Redesigning a minibinder against a Paraburkholderia redoxin domain-containing protein

The target is a redoxin domain-containing protein from Paraburkholderia, taken here as this sequence: MQALAPRDGKPLVINLWATWCAPCQAEMPVLASAQARYPGLNLVFVNQGERRDTVDAFIKALNLRIANSLFDPELSVAKATETTAYPTTLFYDAS

The starting minibinder is: MKKPPGRLIVKFIEPSVSKMSDEERKEFIRELRESDGGEISIYIDYDDLTEEELKSALEALIAAIEVLIERNQ

Modelled complex:
């Protein structure tokens, strides 16, 4: 499994999303604000099943400022976490 | 002593907490704060949320993030 965040002793929140997911649009600005507000948190957005250029255009259209925007075109993260719906937000303690 | 890496605490699929009573939401937040590594999963049908219900769900999502940060200090 690839590292989704640095090993720095911070808790991890993973948001699994897709551009065709309407509820994802509603929560992403709120999560982006939380990401900026809480430097003690690794918050990672992992797009499911889409190409980088599609995702980048979508984020720009929403005028979002997010860090840790990762791409999972093969759905490996969804499979590893047994995720079957989007959005899904996964919470992990610092380890 | 051995700690497994990356222990999943909560799988938050949709803004399901918007349909909870205040007492159910308090219990959810309490379980998250007190979790000893068990998984808390909430699965709902996302359907027909009002703007207020959506706002409440987003506030619950943020509250869960804040609890996660607090419990790891």
């Amino acid at each position: 499994m690839q590292a989704l965040a640095p090993r720095d002793g911070k808790p991890l929140v993973i948001n699994l999303w897709a551009t065709w997911c309407a509820p994802c649009q509603a929560e992403m600005p709120v999560l982006a604000s939380a990401q900026a507000r809480y430097p003690g948190l690794n918050l990672v957005f992992v797009n499911q099943g889409e190409r980088r250029d599609t995702v980048d255009a979508f984020i720009k259209a929403l005028n979002l400022r997010i860090a840790n925007s990762l791409f999972d075109p093969e759905l490996s993260v969804a499979k590893a976490t047994e995720t079957t719906a989007y959005p899904t937000t996964l919470f992990y303690d610092a380890s | 002593m051995k700690k497994p890496p990356g222990r999943l605490i909560v799988k938050f699929i949709e803004p399901s907490v918007s349909k909870m009573s205040d007492e159910e939401r308090k219990e959810f937040i309490r379980e998250l704060r007190e979790s000893d590594g068990g998984e808390i999963s909430i699965y709902i049908d996302y359907d027909d949320l009002t703007e207020e219900e959506l706002k409440s769900a987003l506030e619950a999502l943020i509250a869960a993030i804040e609890v996660l940060i607090e419990r790891n200090q």

All structures and binding changes described here are computational predictions, not experimental observations.

The first round makes P5→I/L8→M/I9→V/D48→N in the binder. On its first strand, P5 grazes target S95, L8 rests on target L90 and Y92, and I9 pairs backbone to backbone with target F91; D48 has no lasting contact. The modelled interface improves greatly, and this becomes the running best. The binder repositions: I5 now pairs with target F91 and M8 with target T89, while V9 only skims target A85, P87 and T88. The strand has slipped into a new register, which probably accounts for the gain, though no single substitution can be credited.

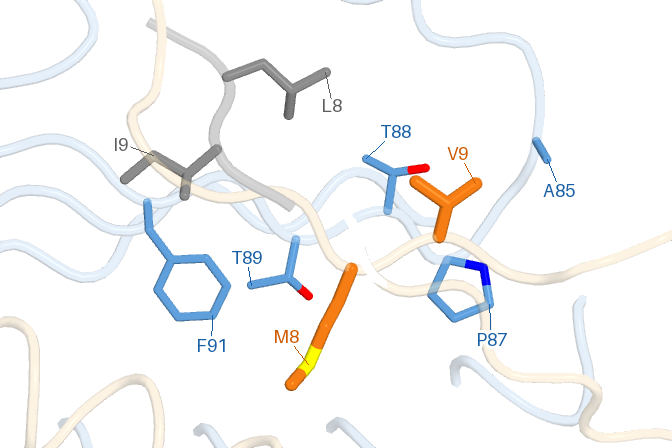
L8→M and I9→V near target A85, P87, T88, T89 and F91, with the old binder laid onto the new pose, old side chains gray, new ones orange and target residues blue. Each close-up shows one of several predicted models, with close polar atoms joined by dashes; the discussion ignores those that don't recur across predictions.

Next comes K2→A/P4→G/I62→V/L68→M. Binder K2 hydrogen-bonds to the backbone of target D93 and S95, and P4 lies against target L90 and Y92. On the binder's second helix, I62 meets target V30, and L68 meets target P11, F91 and Y92. The variant underperforms badly in silico. A2 and G4 lose hold, V62 hardly reaches its partner, M68 trades target P11 for D93, and the binder shifts, unpairing I5. Trimming the N-terminal side chains may remove an anchor for the strand.

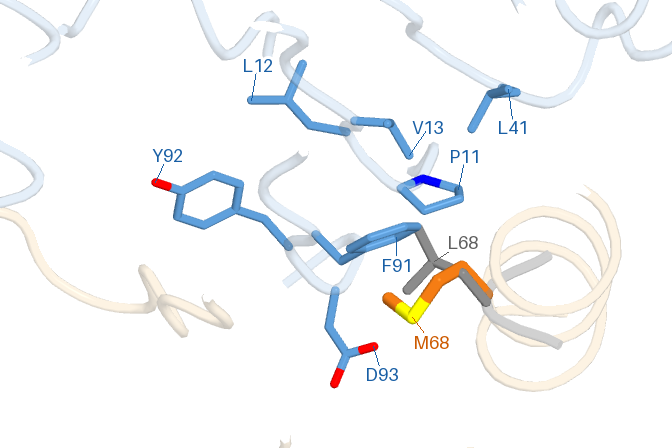
L68→M among target P11, F91, Y92 and D93.

In G6→A/S41→A/S56→A, only binder G6 starts with a steady contact, a backbone hydrogen bond to target F91. Predicted binding is essentially unchanged, and the running best stays. A6 keeps the bond and sets its methyl group against that aromatic residue, while binder L68 leaves target Y92, so small effects may cancel.

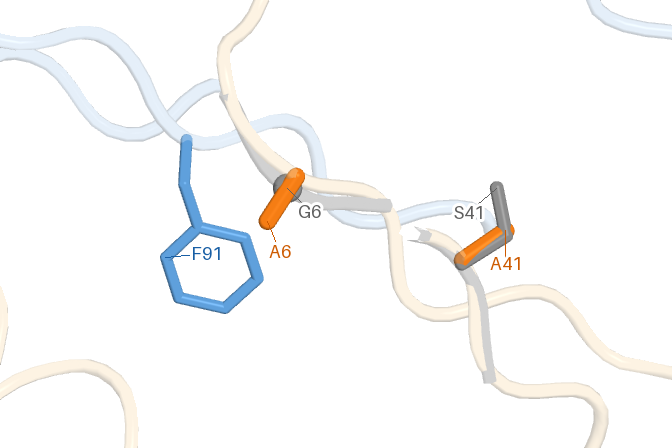
G6→A and S41→A, shown with target F91.

Round four tries R7→M/F12→V/I69→K. Binder R7 hydrogen-bonds to target T83 and the T81 backbone while lying along target L90; F12 touches target A85, and I69 sits against target Y38 and L41. The design comes out far behind in the prediction. It cannot be placed reliably, so there are no new contacts to read. Methionine cannot donate arginine's side-chain hydrogen bonds, and lysine brings charge to a largely nonpolar patch; either could contribute.

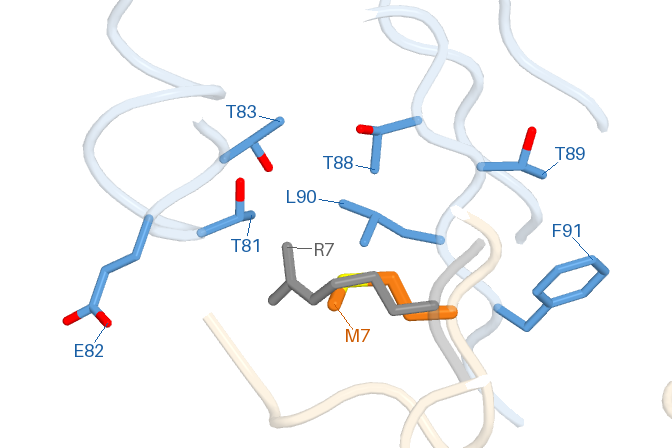
R7→M beside target T81, E82, T83 and L90.

E66→R/L68→W alters the second helix, where E66 hydrogen-bonds to target Y38 and L68 nestles among target P11, F91 and Y92. The modelled interface deteriorates sharply, leaving no trustworthy binding geometry. Plausibly, arginine cannot replace glutamate as a hydrogen-bond acceptor, or tryptophan is too bulky for leucine's niche.

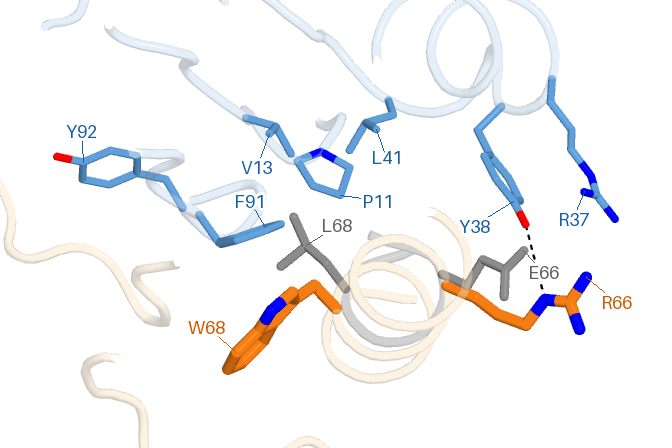
L68→W and E66→R with target P11, R37, Y38, F91 and Y92.

The sixth round pairs G6→A with A60→L. Binder G6 is backbone-bonded to target F91, and A60 makes no stable target contact. This pair is predicted to boost binding, and both substitutions are carried forward. A6 again adds contact with target F91. Binder V10 moves from target Y86 to P23, L54 gains target A26, and Y46 releases target E27. Since G6→A brought no net gain in different company, L60 may help by adjusting how the helix sits, but it is never tested alone.

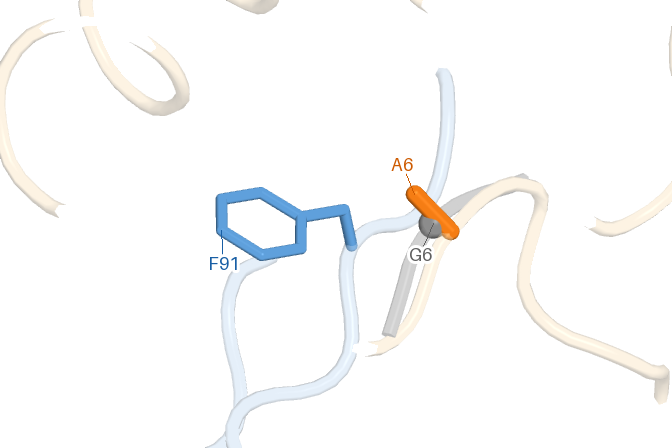
G6→A next to target F91.

With K3→L/I5→M/I62→K/R71→F, both ends of the binder change. K3 brushes target Y92, I5 pairs with target F91, I62 covers target V30, and R71 forms a salt bridge with target D93. In silico, the result falls far short of the running best. The binder moves, and although L3 finds target L4 and T81, M5 drops the strand pairing, K62 scarcely meets target V30, and F71 has no steady partner. Loosening strand and helix together likely outweighs the new contacts.

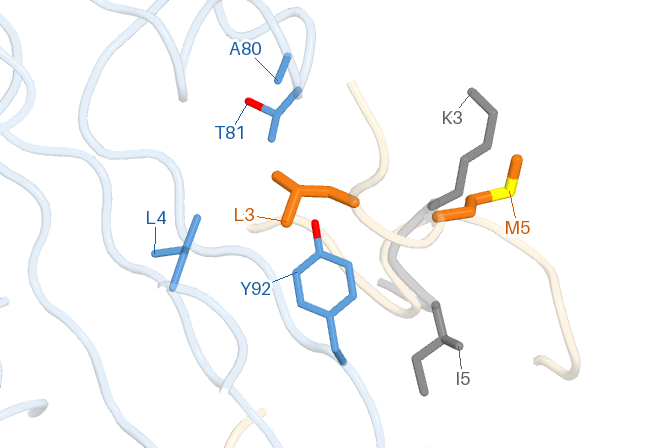
K3→L and I5→M near target L4, A80, T81 and Y92, with the old binder overlaid on the new pose.

Round eight introduces M1→V/I62→P/I65→E. Binder M1 touches target T81, I62 touches target V30, and I65 hovers over a nonpolar patch including target V13, L31, L41 and F91. Predicted binding diminishes steeply, and no dependable complex emerges. Proline within the helix would interrupt its backbone hydrogen bonds, and glutamate would be costly to bury, so both are reasonable suspects.

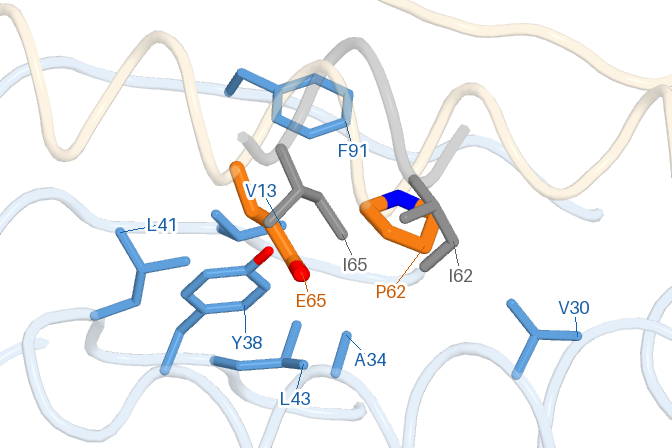
I65→E and I62→P facing target V13, V30, A34, Y38, L41 and F91.

The next set is R7→G/L58→M/I62→T/I65→M. Binder R7 holds target T81, T83 and L90, L58 leans on target E27, I62 on target V30, and I65 only skirts the nonpolar patch. This design underperforms by a wide margin in silico. In an altered pose, M65 reaches well into the patch and M58 adds target V30, but T62 makes only glancing contacts and G7 none that last. Fuller helix packing apparently cannot make up for a loosened N-terminal segment.

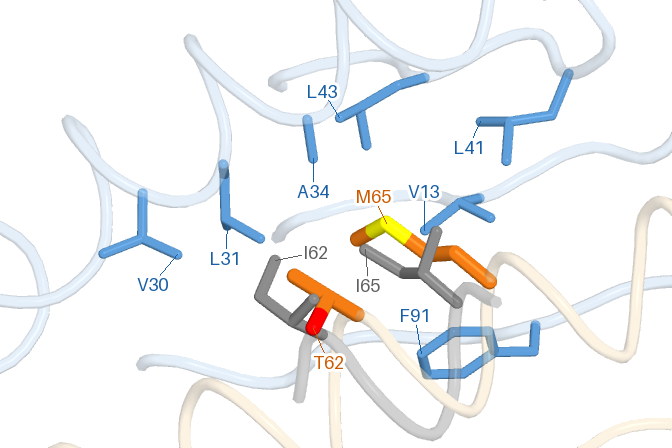
I65→M and I62→T among target V13, V30, A34, L41 and F91.

Round ten makes V9→I/Y46→M/L58→D/N72→Y. Binder V9 lightly meets target T88 and its neighbours, Y46 rests on target P23, L58 on target E27, and N72 hydrogen-bonds to target D93 and the A94 backbone. The variant comes out behind in the prediction. I9 sits more firmly on target T88 and Y72 retains the bonds, but M46 nearly loses target P23, and D58 contacts target V30 instead of E27. An aspartate between a valine and a glutamate seems a poor match, and losing the ring against proline may add to the cost.

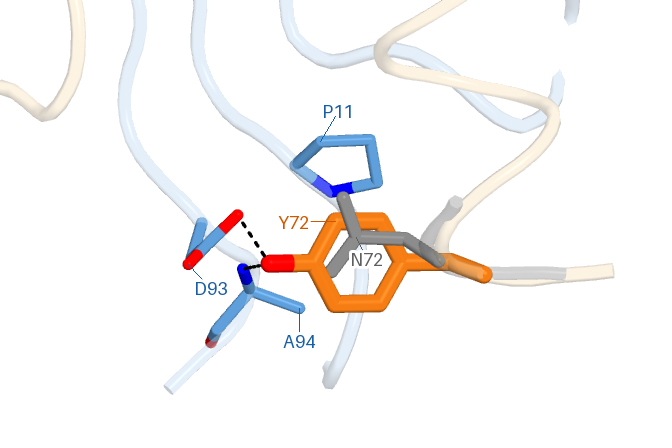
N72→Y with target P11, D93 and A94.

I13→L/V17→E/S35→N/S56→A changes three loop positions and one helix position in the binder, none in steady contact with the target. It outperforms the running best in silico and takes its place. The new side chains also stay off the target, although binder K2 picks up a hydrogen bond to the backbone of target D93. The contacts explain little here; an effect on the binder's own fold is possible.

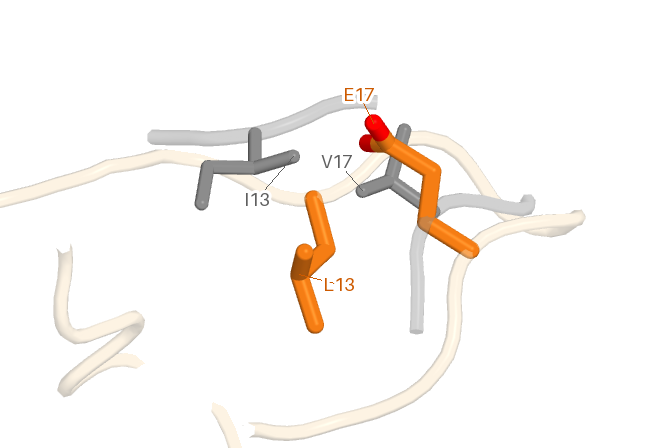
I13→L and V17→E, with no target residue near enough to draw.

Round twelve brings K2→R/F12→P/I42→F. Binder K2 lies on target Y92 and bonds to the target D93 backbone, whereas F12 and I42 have no persistent partners on the target. The modelled interface improves, and all three substitutions are kept. R2 preserves lysine's contacts, adds a hydrogen bond to the backbone of target K10 and leans on target L12; binder K11 also gains target A85. Arginine's broad guanidinium group is well suited to bridging backbone carbonyls, though P12 and F42, still off the target, could help indirectly.

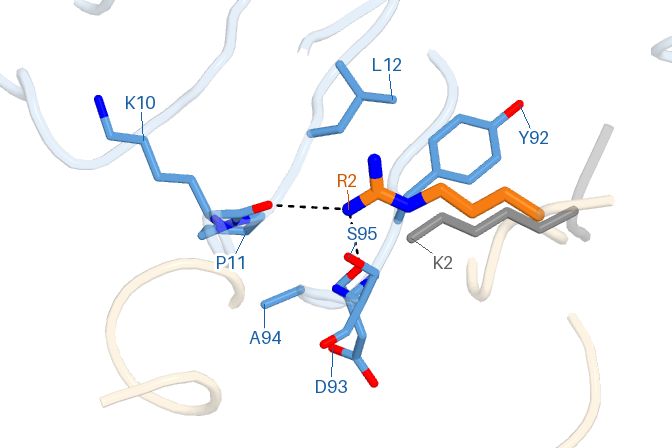
K2→R among target K10, L12, Y92 and D93.

In Y46→F/E66→M, the outgoing tyrosine contacts target P23 and the glutamate hydrogen-bonds to target Y38. The pair is predicted to diminish binding. Both new side chains touch the same partners, but M66 lacks the hydrogen bond, and binder K11 and L49 slip off target A85 and P23, respectively. The missing bond is a plausible cause, though removing tyrosine's hydroxyl could matter too.

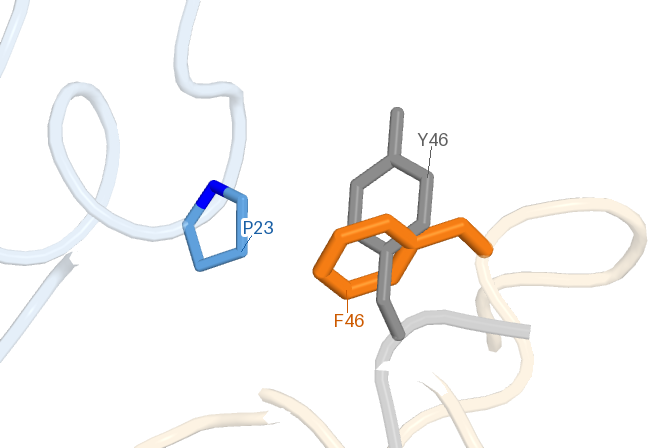
Y46→F beside target P23, with the old binder superimposed on the new pose.

R7→G/L68→I follows. Binder R7 bonds to the target T81 backbone and lies along target L90, while L68 fits against target P11 and F91. The prediction puts this variant far behind. G7 only grazes the target strand, and I68 exchanges target P11 for Y92 and D93. Glycine has no side chain to do arginine's work, and β-branched isoleucine may suit this helical site less well than leucine.

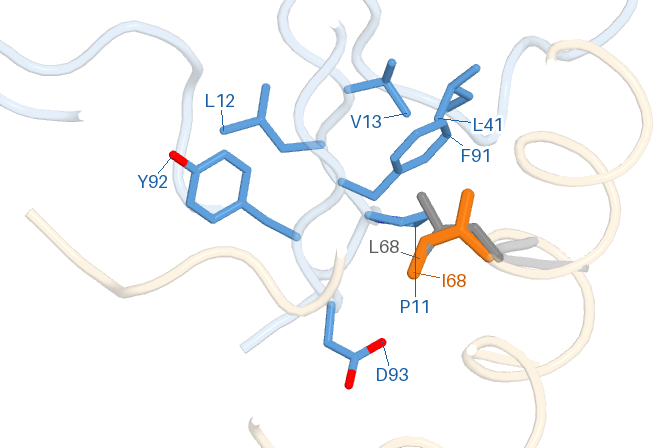
L68→I near target P11, F91, Y92 and D93.

Round fifteen tests A6→I/M8→V/N72→S. Binder A6 and M8 pair with target F91 and T89, respectively, and N72 bonds to target D93 and A94. There is a large deterioration in the modelled interface. I6 and V8 maintain the strand pairing, but S72 loses its hydrogen bonds and touches only target P11. Serine is probably too short to secure the helix end, although the branched strand residues may carry costs of their own.

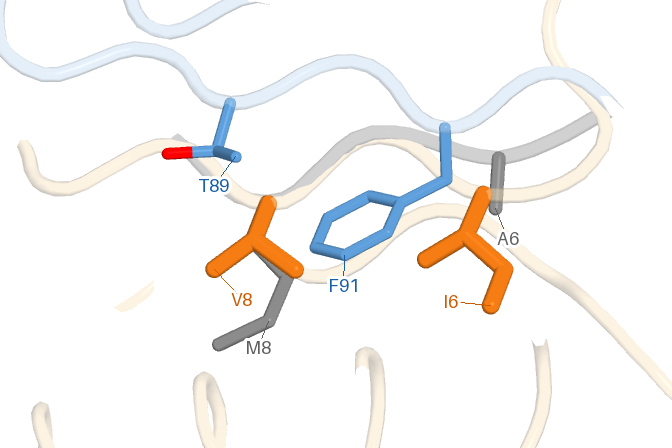
M8→V and A6→I alongside target T89 and F91.

V10→F/L49→F replaces two binder residues that touch target P23, with V10 also backbone-bonded to target P87. The design comes out level in the prediction and is not adopted. Both phenylalanines keep the same partners, suggesting that this edge of the site accepts larger side chains without rewarding them.

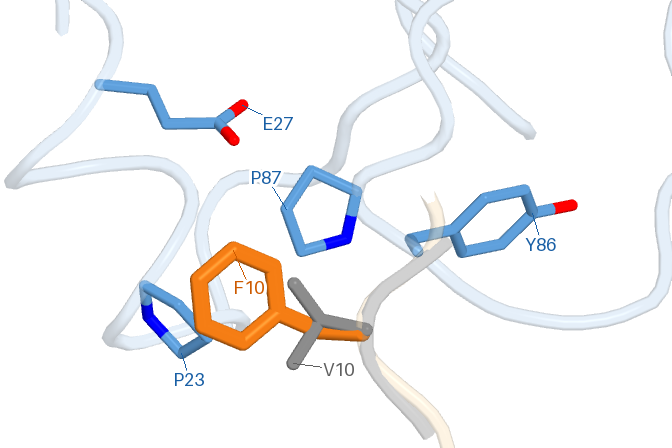
V10→F with target P23, E27, Y86 and P87.

Round seventeen combines R2→I/R7→H/L58→K/L61→F. Binder R2 bonds to the target backbone at K10 and D93, and R7 does so at T81. L58 covers target E27 and V30, and L61 meets target E27, L31 and T89. Binding is predicted to diminish greatly. I2 and H7 still touch target Y92 and L90, respectively, but their hydrogen bonds are gone; K58 keeps only target V30, while F61 retains leucine's partners. Losing both arginine anchors is a likely explanation.

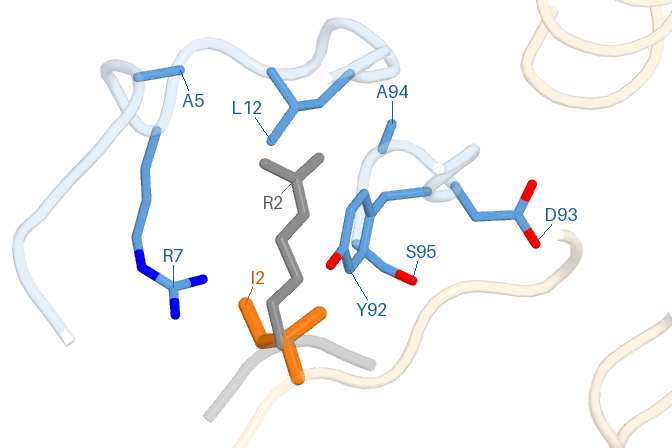
R2→I near target L12, Y92 and D93.

Then comes R2→K/M8→V/S41→V/L68→F. Binder R2 bridges target K10 and D93, M8 pairs with target T89, S41 has no stable contact, and L68 meets target P11 and F91. The variant underperforms in silico. V8 keeps the pairing, V41 stays off the target, and F68 spreads onto target V13, L41, Y92 and D93. However, K2 gives up target K10 and L12 while gaining S95, and binder N72 eases away from target A94. Lysine's shorter reach or crowding by the ring may be responsible.

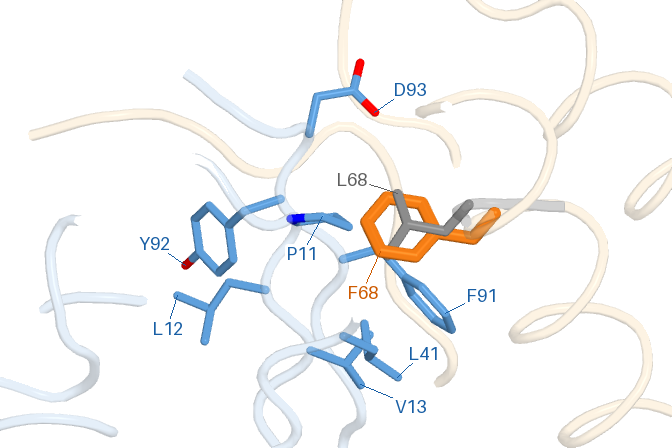
L68→F among target P11, V13, L41, F91, Y92 and D93.

The best design overall is the one from round twelve, which far outperforms the start in silico and has a confidently predicted interface: MRKPIARMVVKPLEPSESKMSDEERKEFIRELRENDGGEISFYIDYDNLTEEELKAALELLIAAIEVLIERNQ

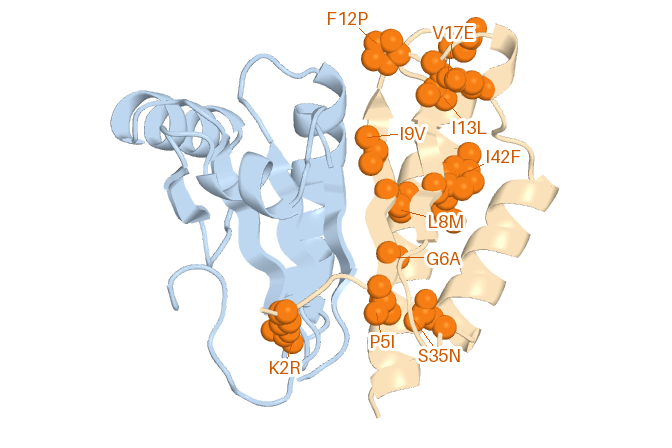
The whole final complex, with the target pale blue, the binder pale orange and side chains that differ from the start as orange spheres.

The predictions favor a binder that pairs a strand with target P87, T89 and F91 and lays a helix over the adjoining nonpolar surface. Binder I5, A6, M8 and V10 supply the backbone pairing, with hydrophobic side chains against target F91 and P23. Arginines at binder positions 2 and 7 appear to fasten this segment, combining hydrogen bonds to the target backbone with packing against target Y92 and L90.

Along the binder's helix, the predictions favor aliphatic residues at 58, 61, 62, 68 and 69, particularly leucine at 68, together with polar partners at the rim: E66 for target Y38, and R71 and N72 for target D93. They disfavor charge or proline on the helix's nonpolar face, shortened N-terminal anchors and loss of the rim hydrogen bonds, and extra bulk brings no dependable gain. Because every round changes several residues, these preferences are patterns across designs, and no single substitution's effect is established.